Designing a nanobody against a UPF0033 domain protein

The target, a UPF0033 domain-containing protein from Betaproteobacteria: MRLVRTVDCLGAMCPRPQLLTLKVLGEVEPGDVIEVVSDNPTAVEGFPALAQTLYCTHLATIRSGDSWQIYLRKGL

The starting binder, a nanobody (VHH) of 114 residues: QVQLVESGGGLVQAEGSLRLSCLVSGDDFDLYLAGWYRQAPGKQREFVARINSNGYTSYADSVRGRFTISKDNSKKTLYLQMGSLQPEDTAVYYCRLAQYNTYWGQGTQVTVSS

Computed backbone of the complex, before any changes:
């Protein structure tokens, strides 16, 4: 797994987590993996569907205490 | 580029306290998502605590209320104040900085005896 970026979404309310993620996806290459860190449960629940819309593969969502790490791979 | 050096680990009795430090060389320390992770023998590395550029913090359930993450941007140092330590906190503790790149320290051993 080629984790190349971490998107810092702590304290971010919708739609900022989605917008920050889109921006970072524009800066990475197909096949790259990004980590999104969020403490907003509504944003987290929407990331699998968002990934499909953005032509990404949702690899995992991991809860760690009061935040989550979401792993997306650019491309399908 | 960026180098991270942990210190402050050691042997401590249960219910004791330790403060870990992570000294960061390089620019833009204040812009990173900074955190602490730990790995006990035979286990996967697990998240402990993180702090971002705006000061928002996040903790693992197992450490909330006992550990406090902080940083000093002028000294480029990340801290973990660990209180009420228990034997299950025994691990190698790593600091992490993440944004455009991910950087890890070498780790510092914390051993909590009963």
């Amino acid at each position: 797994m080629r984790l190349v970026r971490t998107v810092d979404c702590l304290g971010a309310m919708c739609p900022r987590p989605q917008l920050l993620t889109l921006k970072v996806l524009g800066e990475v290459e197909p096949g790259d993996v990004i980590e999104v860190v969020s403490d907003n449960p509504t944003a987290v629940e929407g990331f699998p569907a968002l990934a499909q819309t953005l032509y990404c593969t949702h690899l995992a969502t991991i809860r760690s205490g009061d935040s989550w790490q979401i792993y997306l791979r650019k491309g399908l | 580029q960026v180098q991270l050096v942990e210190s402050g680990g050691g042997l401590v009795q249960a219910e004791g306290s330790l403060r870990l430090s992570c000294l960061v060389s390089g620019d833009d320390f204040d812009l990173y998502l900074a955190g602490w992770y730990r790995q006990a023998p035979g286990k996967q590395r697990e998240f402990v605590a993180r702090i971002n550029s705006n000061g928002y913090t996040s903790y693992a359930d197992s450490v909330r209320g006992r550990f406090t993450i902080s940083k000093d941007n002028s000294k480029k140092t990340l801290y973990l104040q660990m209180g009420s330590l228990q034997p299950e906190d025994t691990a190698v503790y790593y600091c992490r900085l993440a944004q455009y790149n991910t950087y890890w320290g070498q780790g510092t051993q914390v051993t909590v005896s009963s």

The site spans strands and neighbouring loops of the target. The binder's CDR2 lies against target D8, L10, G11, D66 and S67, while CDR3 runs beside target R5 and T6 and reaches E35. From CDR1, binder L33 rests on target D8 and V37, and the framework meets target S64 and D66. Numbering is sequential along each chain and follows no antibody scheme.

All structures and binding effects here are computed, not measured. Each design is compared with the running best, initially the starting binder, and its swaps are kept only if it comes out ahead.

Is swapping Y to R at position 56, in CDR2, bad news for binding?

Result: Neither good nor bad, by prediction, so the swap is not kept. Like the tyrosine, arginine lies against target L10 and G11, and it adds a salt bridge to target D39. The new charge pair may only make up for the lost ring.

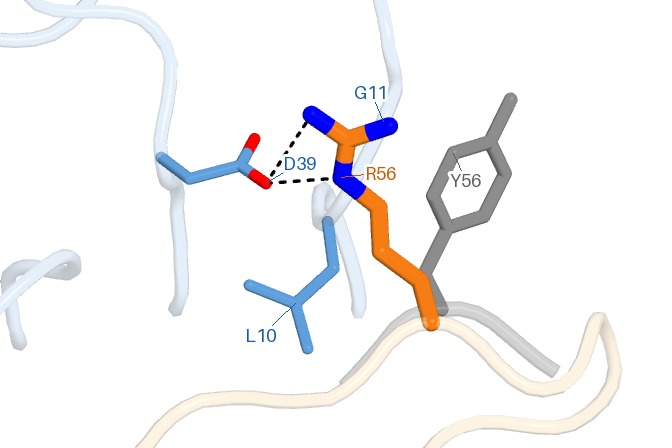
Y to R at position 56 beside target L10, G11 and D39, with the old side chain gray, the new one orange and target residues blue. Here and below, any dashes link polar atoms that lie close in one sampled model; some don't hold up in repeat predictions, and the text doesn't count them.

Suppose T to V at position 102, in CDR3, is introduced. What happens to binding?

Result: It is predicted to weaken. Threonine only grazes target T6, whereas valine, similar in size but without the hydroxyl, leans on target R5. These contacts do not explain the loss.

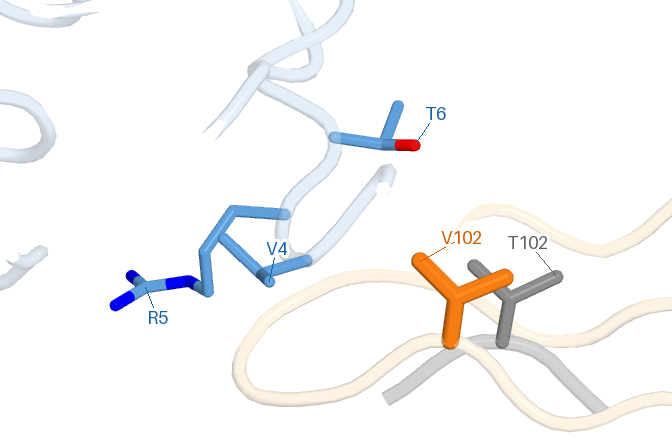
T to V at position 102, with target V4, R5 and T6.

Assess whether S to L at position 58, in CDR2, damages binding.

Result: It does; predicted binding suffers badly. Serine hydrogen-bonds to target D66 and S67, and with leucine the complex can no longer be modelled reliably. A branched, purely hydrophobic side chain probably fits poorly among these polar partners.

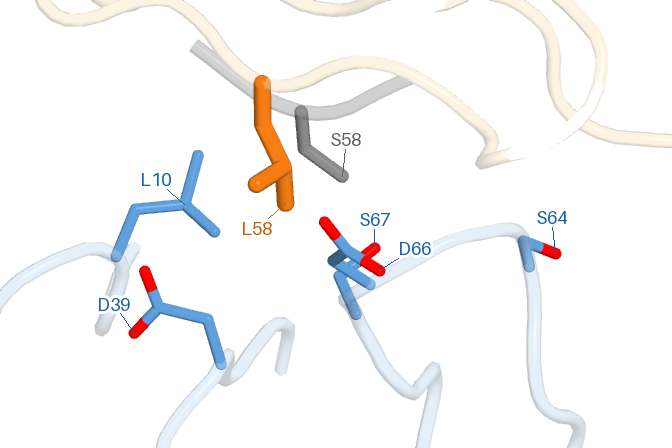
S to L at position 58, with target L10, D39, S64, D66 and S67.

Is binding diminished with R to G at position 50, in CDR2?

Result: No, predicted binding is about the same, and arginine stays. It touches target L10 and V37 and hydrogen-bonds to target S67 and Q69, while glycine makes no lasting contact. The contacts do not explain why so much can go at so little cost.

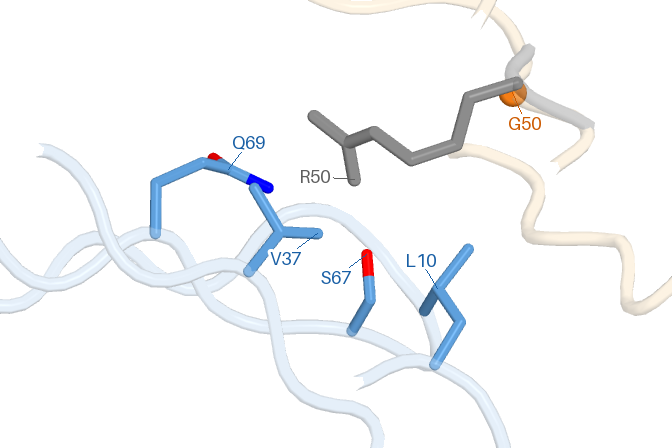
R to G at position 50, with target L10, V37, S67 and Q69.

Claim: a design with L to N at position 33, in CDR1, and S to G at position 53, in CDR2, binds about as well as the running best. True or false?

Result: False; it is predicted to bind far worse. Binder L33 sits against target D8 and V37, and binder S53 brushes D8. With both changed, no dependable placement emerges. Losing the hydrophobic contact with V37 is a plausible cause, but neither swap is tested alone.

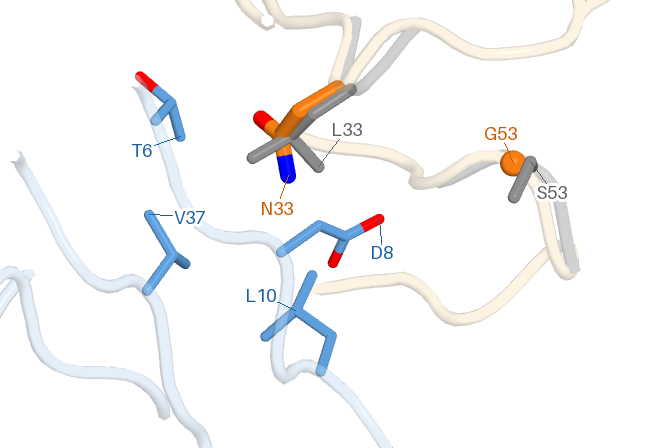
L to N at position 33 and S to G at position 53, with target T6, D8, L10 and V37.

Is S to T at position 58 bad news for the binder?

Result: Yes, binding is expected to weaken. Threonine touches target D66 and S67 and keeps serine's hydrogen bond to S67, but loses the one to D66. Its extra methyl group may make the hydroxyl harder to position.

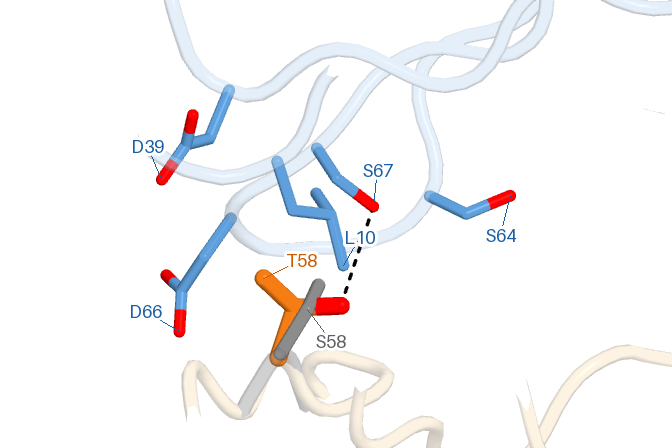
S to T at position 58, with target L10, D39, S64, D66 and S67.

Suppose A to G at position 98, in CDR3, is introduced. How does binding respond?

Result: It is predicted to fall. Alanine's methyl group rests on target T6, which glycine hardly reaches. Removing it probably leaves a small gap and may also loosen the loop.

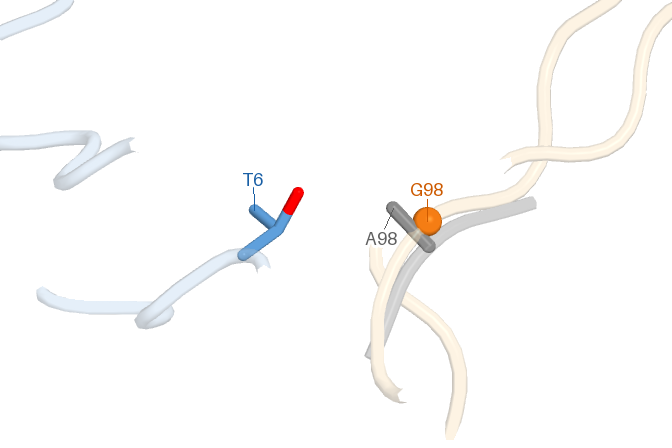
A to G at position 98, with target T6.

Assess whether T to G at position 102 harms binding.

Result: It does; modelled binding suffers. Threonine's faint contact with target T6 gives way to no consistent contact at all. So little is lost directly that added backbone flexibility may be part of the cause.

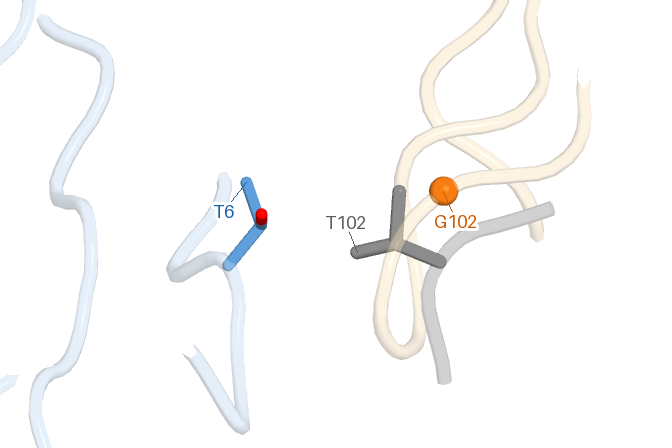
T to G at position 102, with target T6.

Is binding diminished when S to T at position 58 is combined with R to P at position 96, in CDR3?

Result: Yes, sharply, in the prediction. The running best has hydrogen bonds from binder S58 to target D66 and S67, and a salt bridge from binder R96 to target E35; the variant has no trustworthy bound arrangement. Threonine alone costs less, which suggests that proline adds to the damage, perhaps by removing the salt bridge or distorting the base of the loop.

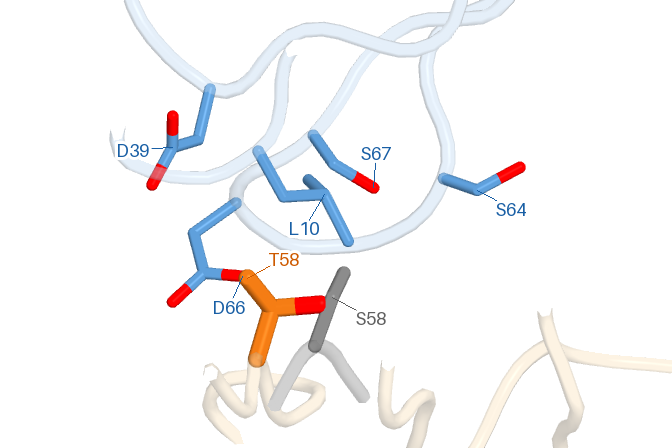
S to T at position 58, with target L10, D39, S64, D66 and S67.

Claim: a design with T to I at position 102 and the running best bind about equally. True or false?

Result: False; the variant is predicted to bind better and becomes the running best. Where threonine skims target T6, isoleucine lies along target L3, V4 and R5. Its extra length seems to reach hydrophobic surface that valine and glycine miss. The gain comes even though binder Q99 loses its backbone hydrogen bond with target T6 and binder Y100 eases away from target R5.

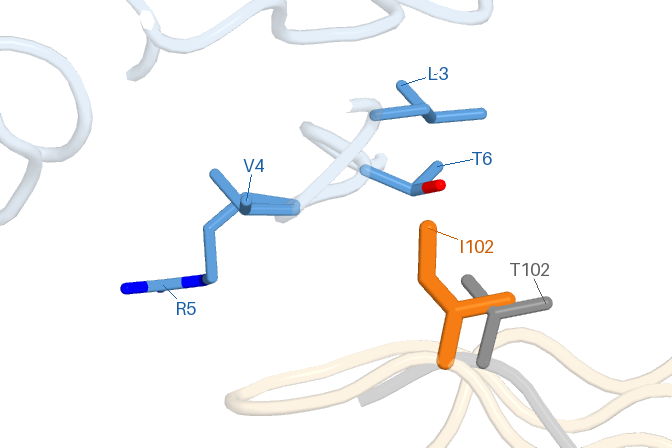
T to I at position 102, with target L3, V4, R5 and T6.

Is N to D at position 52, in CDR2, bad news for binding?

Result: Yes, very bad news in the prediction. Asparagine nestles against target D8 and L10, hydrogen-bonding to D8 and to the backbone of L10. Aspartate touches the same residues, but its side chain cannot donate those bonds and brings a negative charge close to D8, so repulsion is a likely cause. Binder L33 also loses contact with D8.

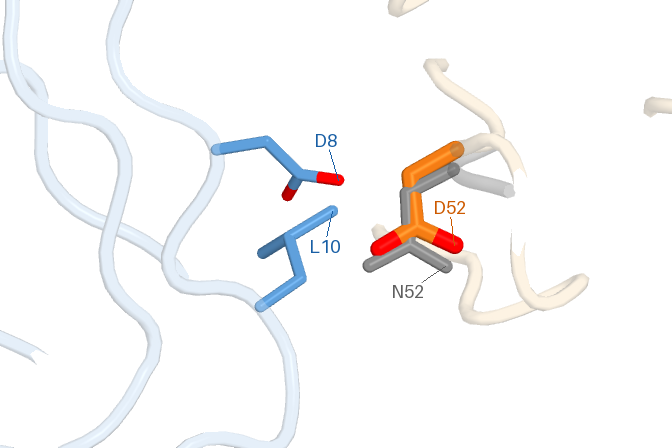
N to D at position 52, with target D8 and L10.

Suppose A to Q at position 98 is introduced. What becomes of binding?

Result: It is expected to weaken greatly. Glutamine keeps alanine's contact with target T6 and adds a hydrogen bond to that residue's backbone, but neighbouring binder Q99 loses a backbone hydrogen bond to target R5. Taken with the glycine result, this suggests a space that suits a methyl group, where something larger shifts the loop.

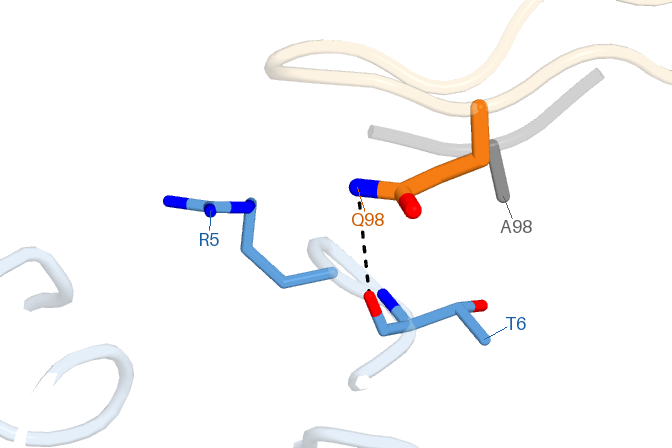
A to Q at position 98, with target R5 and T6.

Assess whether S to E at position 58 damages binding.

Result: It does, and the computed loss is large. In the current running best, serine hydrogen-bonds only to target S67. Glutamate keeps that bond and touches target L10, and binder R50 gains a hydrogen bond to target Q69. However, binder N52 loses its bond to the L10 backbone, and binder L33 leaves target D8. A negative charge is probably unwelcome near target D39 and D66.

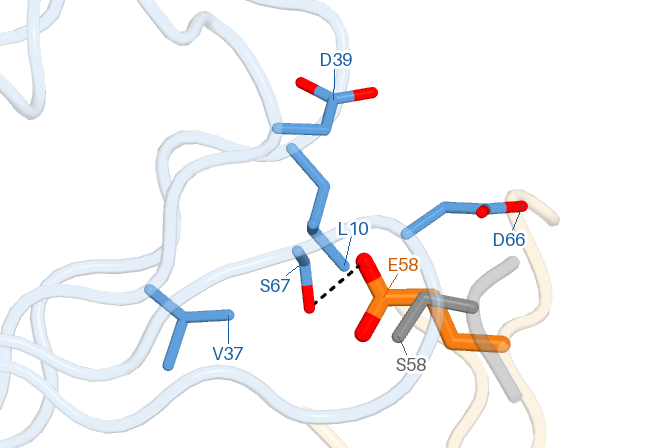
S to E at position 58, with target L10, V37, D39, D66 and S67.

Is binding diminished by S to T at position 58, now that the binder carries I102?

Result: Yes, it is again predicted to be diminished. Threonine retains serine's hydrogen bond to target S67 and presses against target L10 and S67. No bond from this side chain is lost here, so an awkward fit of the branch may explain both threonine results better than the D66 bond does.

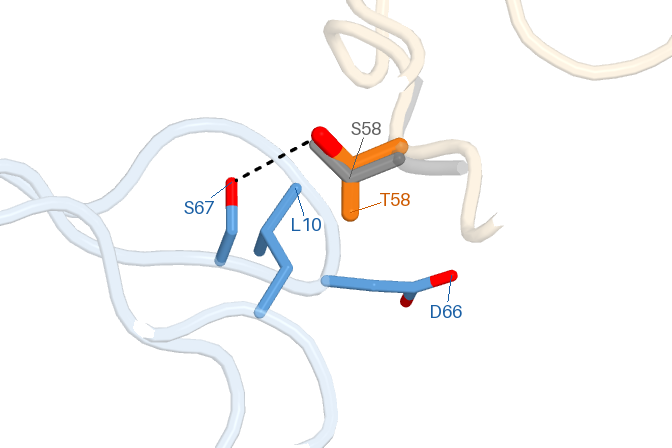
S to T at position 58, with target L10, D66 and S67.

Claim: a design with S to R at position 58 binds about as well as the running best. True or false?

Result: False; it is predicted to bind better, and R58 joins I102 in the running best. Arginine gives up serine's hydrogen bond to target S67, but stretches across target L10, D39, D66 and S67 and forms a salt bridge with D39. Binder R50 also gains a hydrogen bond to target Q69. A long, flexible, positive side chain appears to suit this acidic patch in a way that leucine, threonine and glutamate do not.

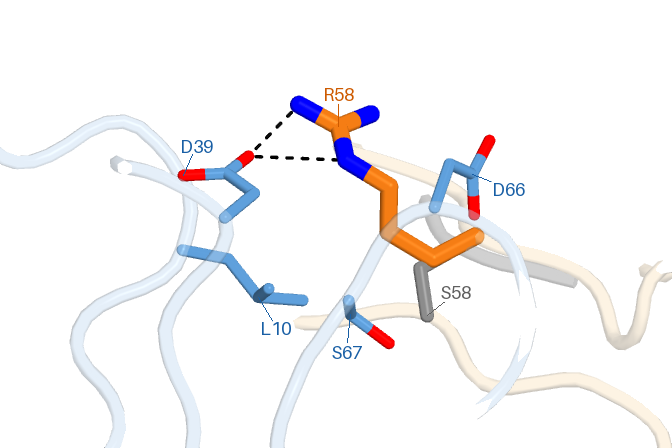
S to R at position 58, with target L10, D39, D66 and S67.

Is it bad news to pair Y to R at position 56 with Y to K at position 100, in CDR3?

Result: No, it is good news for predicted binding, and both swaps enter the running best. Binder R56 keeps the tyrosine's contacts with target L10 and G11 and adds a salt bridge to target D39. Binder K100 lies against target R5, where the tyrosine only brushes V4 and R5, and binder Q99 regains its backbone hydrogen bond with target T6. The swap at 56 made little difference alone, but that was in an earlier binder, and the swap at 100 is not tested alone, so neither can take the credit.

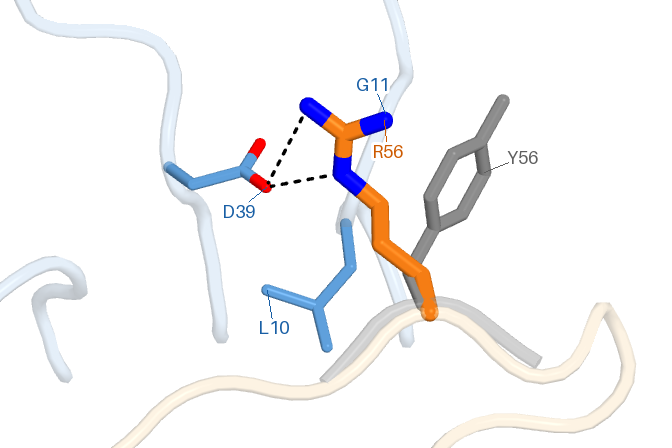
Y to R at position 56, with target L10, G11 and D39.

Suppose Y to R at position 59, in CDR2, is introduced. What happens to binding?

Result: Little change is predicted, so tyrosine stays. Its hydrogen bonds to target D66 come from the backbone. Arginine keeps a backbone bond to D66, though the one between the two backbones is lost. Main-chain contact probably leaves the choice of side chain less important here.

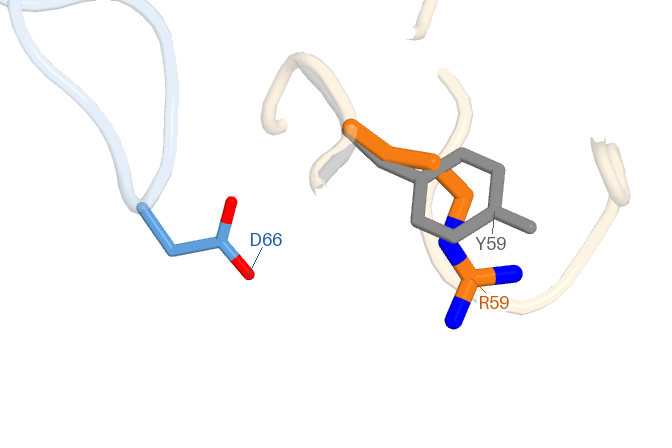
Y to R at position 59, with target D66.

Assess whether N to L at position 52 damages binding.

Result: It does; predicted binding suffers severely. Leucine is close to asparagine in size, but its side chain cannot hydrogen-bond to target D8 or the backbone of target L10, and the binder's placement becomes uncertain. Together with aspartate, it points to a need for a hydrogen-bond donor here.

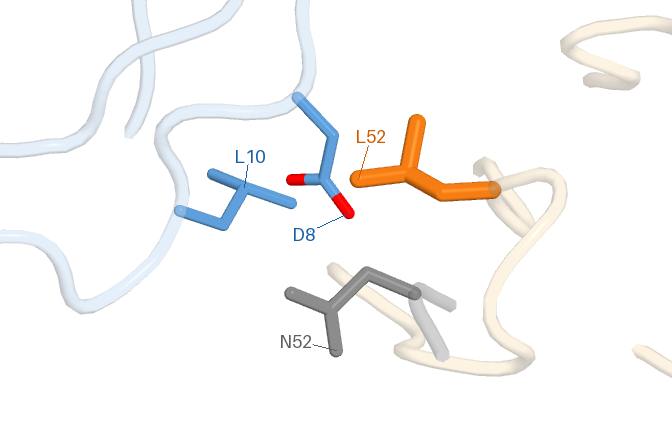
N to L at position 52, with target D8 and L10.

Is binding diminished with R to G at position 56?

Result: Yes, the prediction is weaker binding, and arginine stays. Glycine loses the salt bridge to target D39 and the contact with target G11, and scarcely meets target L10. Since tyrosine and arginine fared alike earlier, covering this loop may matter as much as charge.

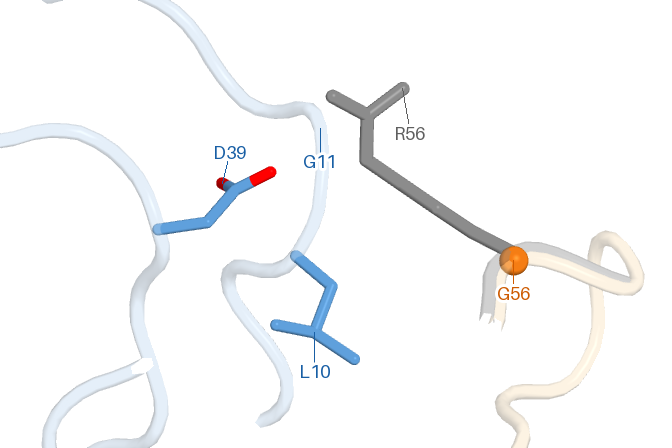
R to G at position 56, with target L10, G11 and D39.

The best design overall carries Y to R at position 56, S to R at position 58, Y to K at position 100 and T to I at position 102. It is predicted to bind far better than the starting binder, with a confidently modelled interface.

Its sequence: QVQLVESGGGLVQAEGSLRLSCLVSGDDFDLYLAGWYRQAPGKQREFVARINSNGRTRYADSVRGRFTISKDNSKKTLYLQMGSLQPEDTAVYYCRLAQKNIYWGQGTQVTVSS

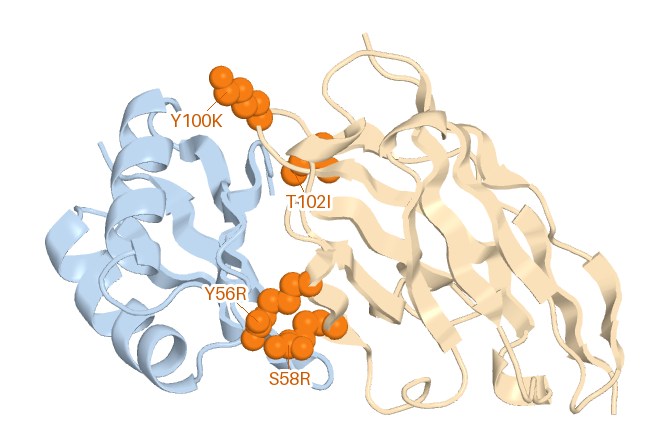
The whole final complex, with the target pale blue, the binder pale orange and the side chains that differ from the start as orange spheres.

What does this target want from a binder? In CDR2, the predictions favor donors and positive charge facing its acidic loops: asparagine at 52 for target D8 and the L10 backbone, arginine at 58 reaching target D39, and a large side chain at 56 covering target L10 and G11. In CDR3, they favor alanine at 98 against target T6 and isoleucine at 102 along target L3, V4 and R5, with binder Q99 bonding through its backbone.

Binder L33 on target V37 and binder R96 paired with target E35 look worth keeping, and binder K100 belongs to the best design, though each is changed only alongside another swap. Framework F47, D61 and R64 meet target S64, R63 and D66 respectively but go untested. Positions 50 and 59 each tolerate the swap tried.

The predictions argue against negative charge at 52 or 58, leucine at either, threonine at 58, glutamine at 98, valine at 102, and trimming 56, 98 or 102 to glycine.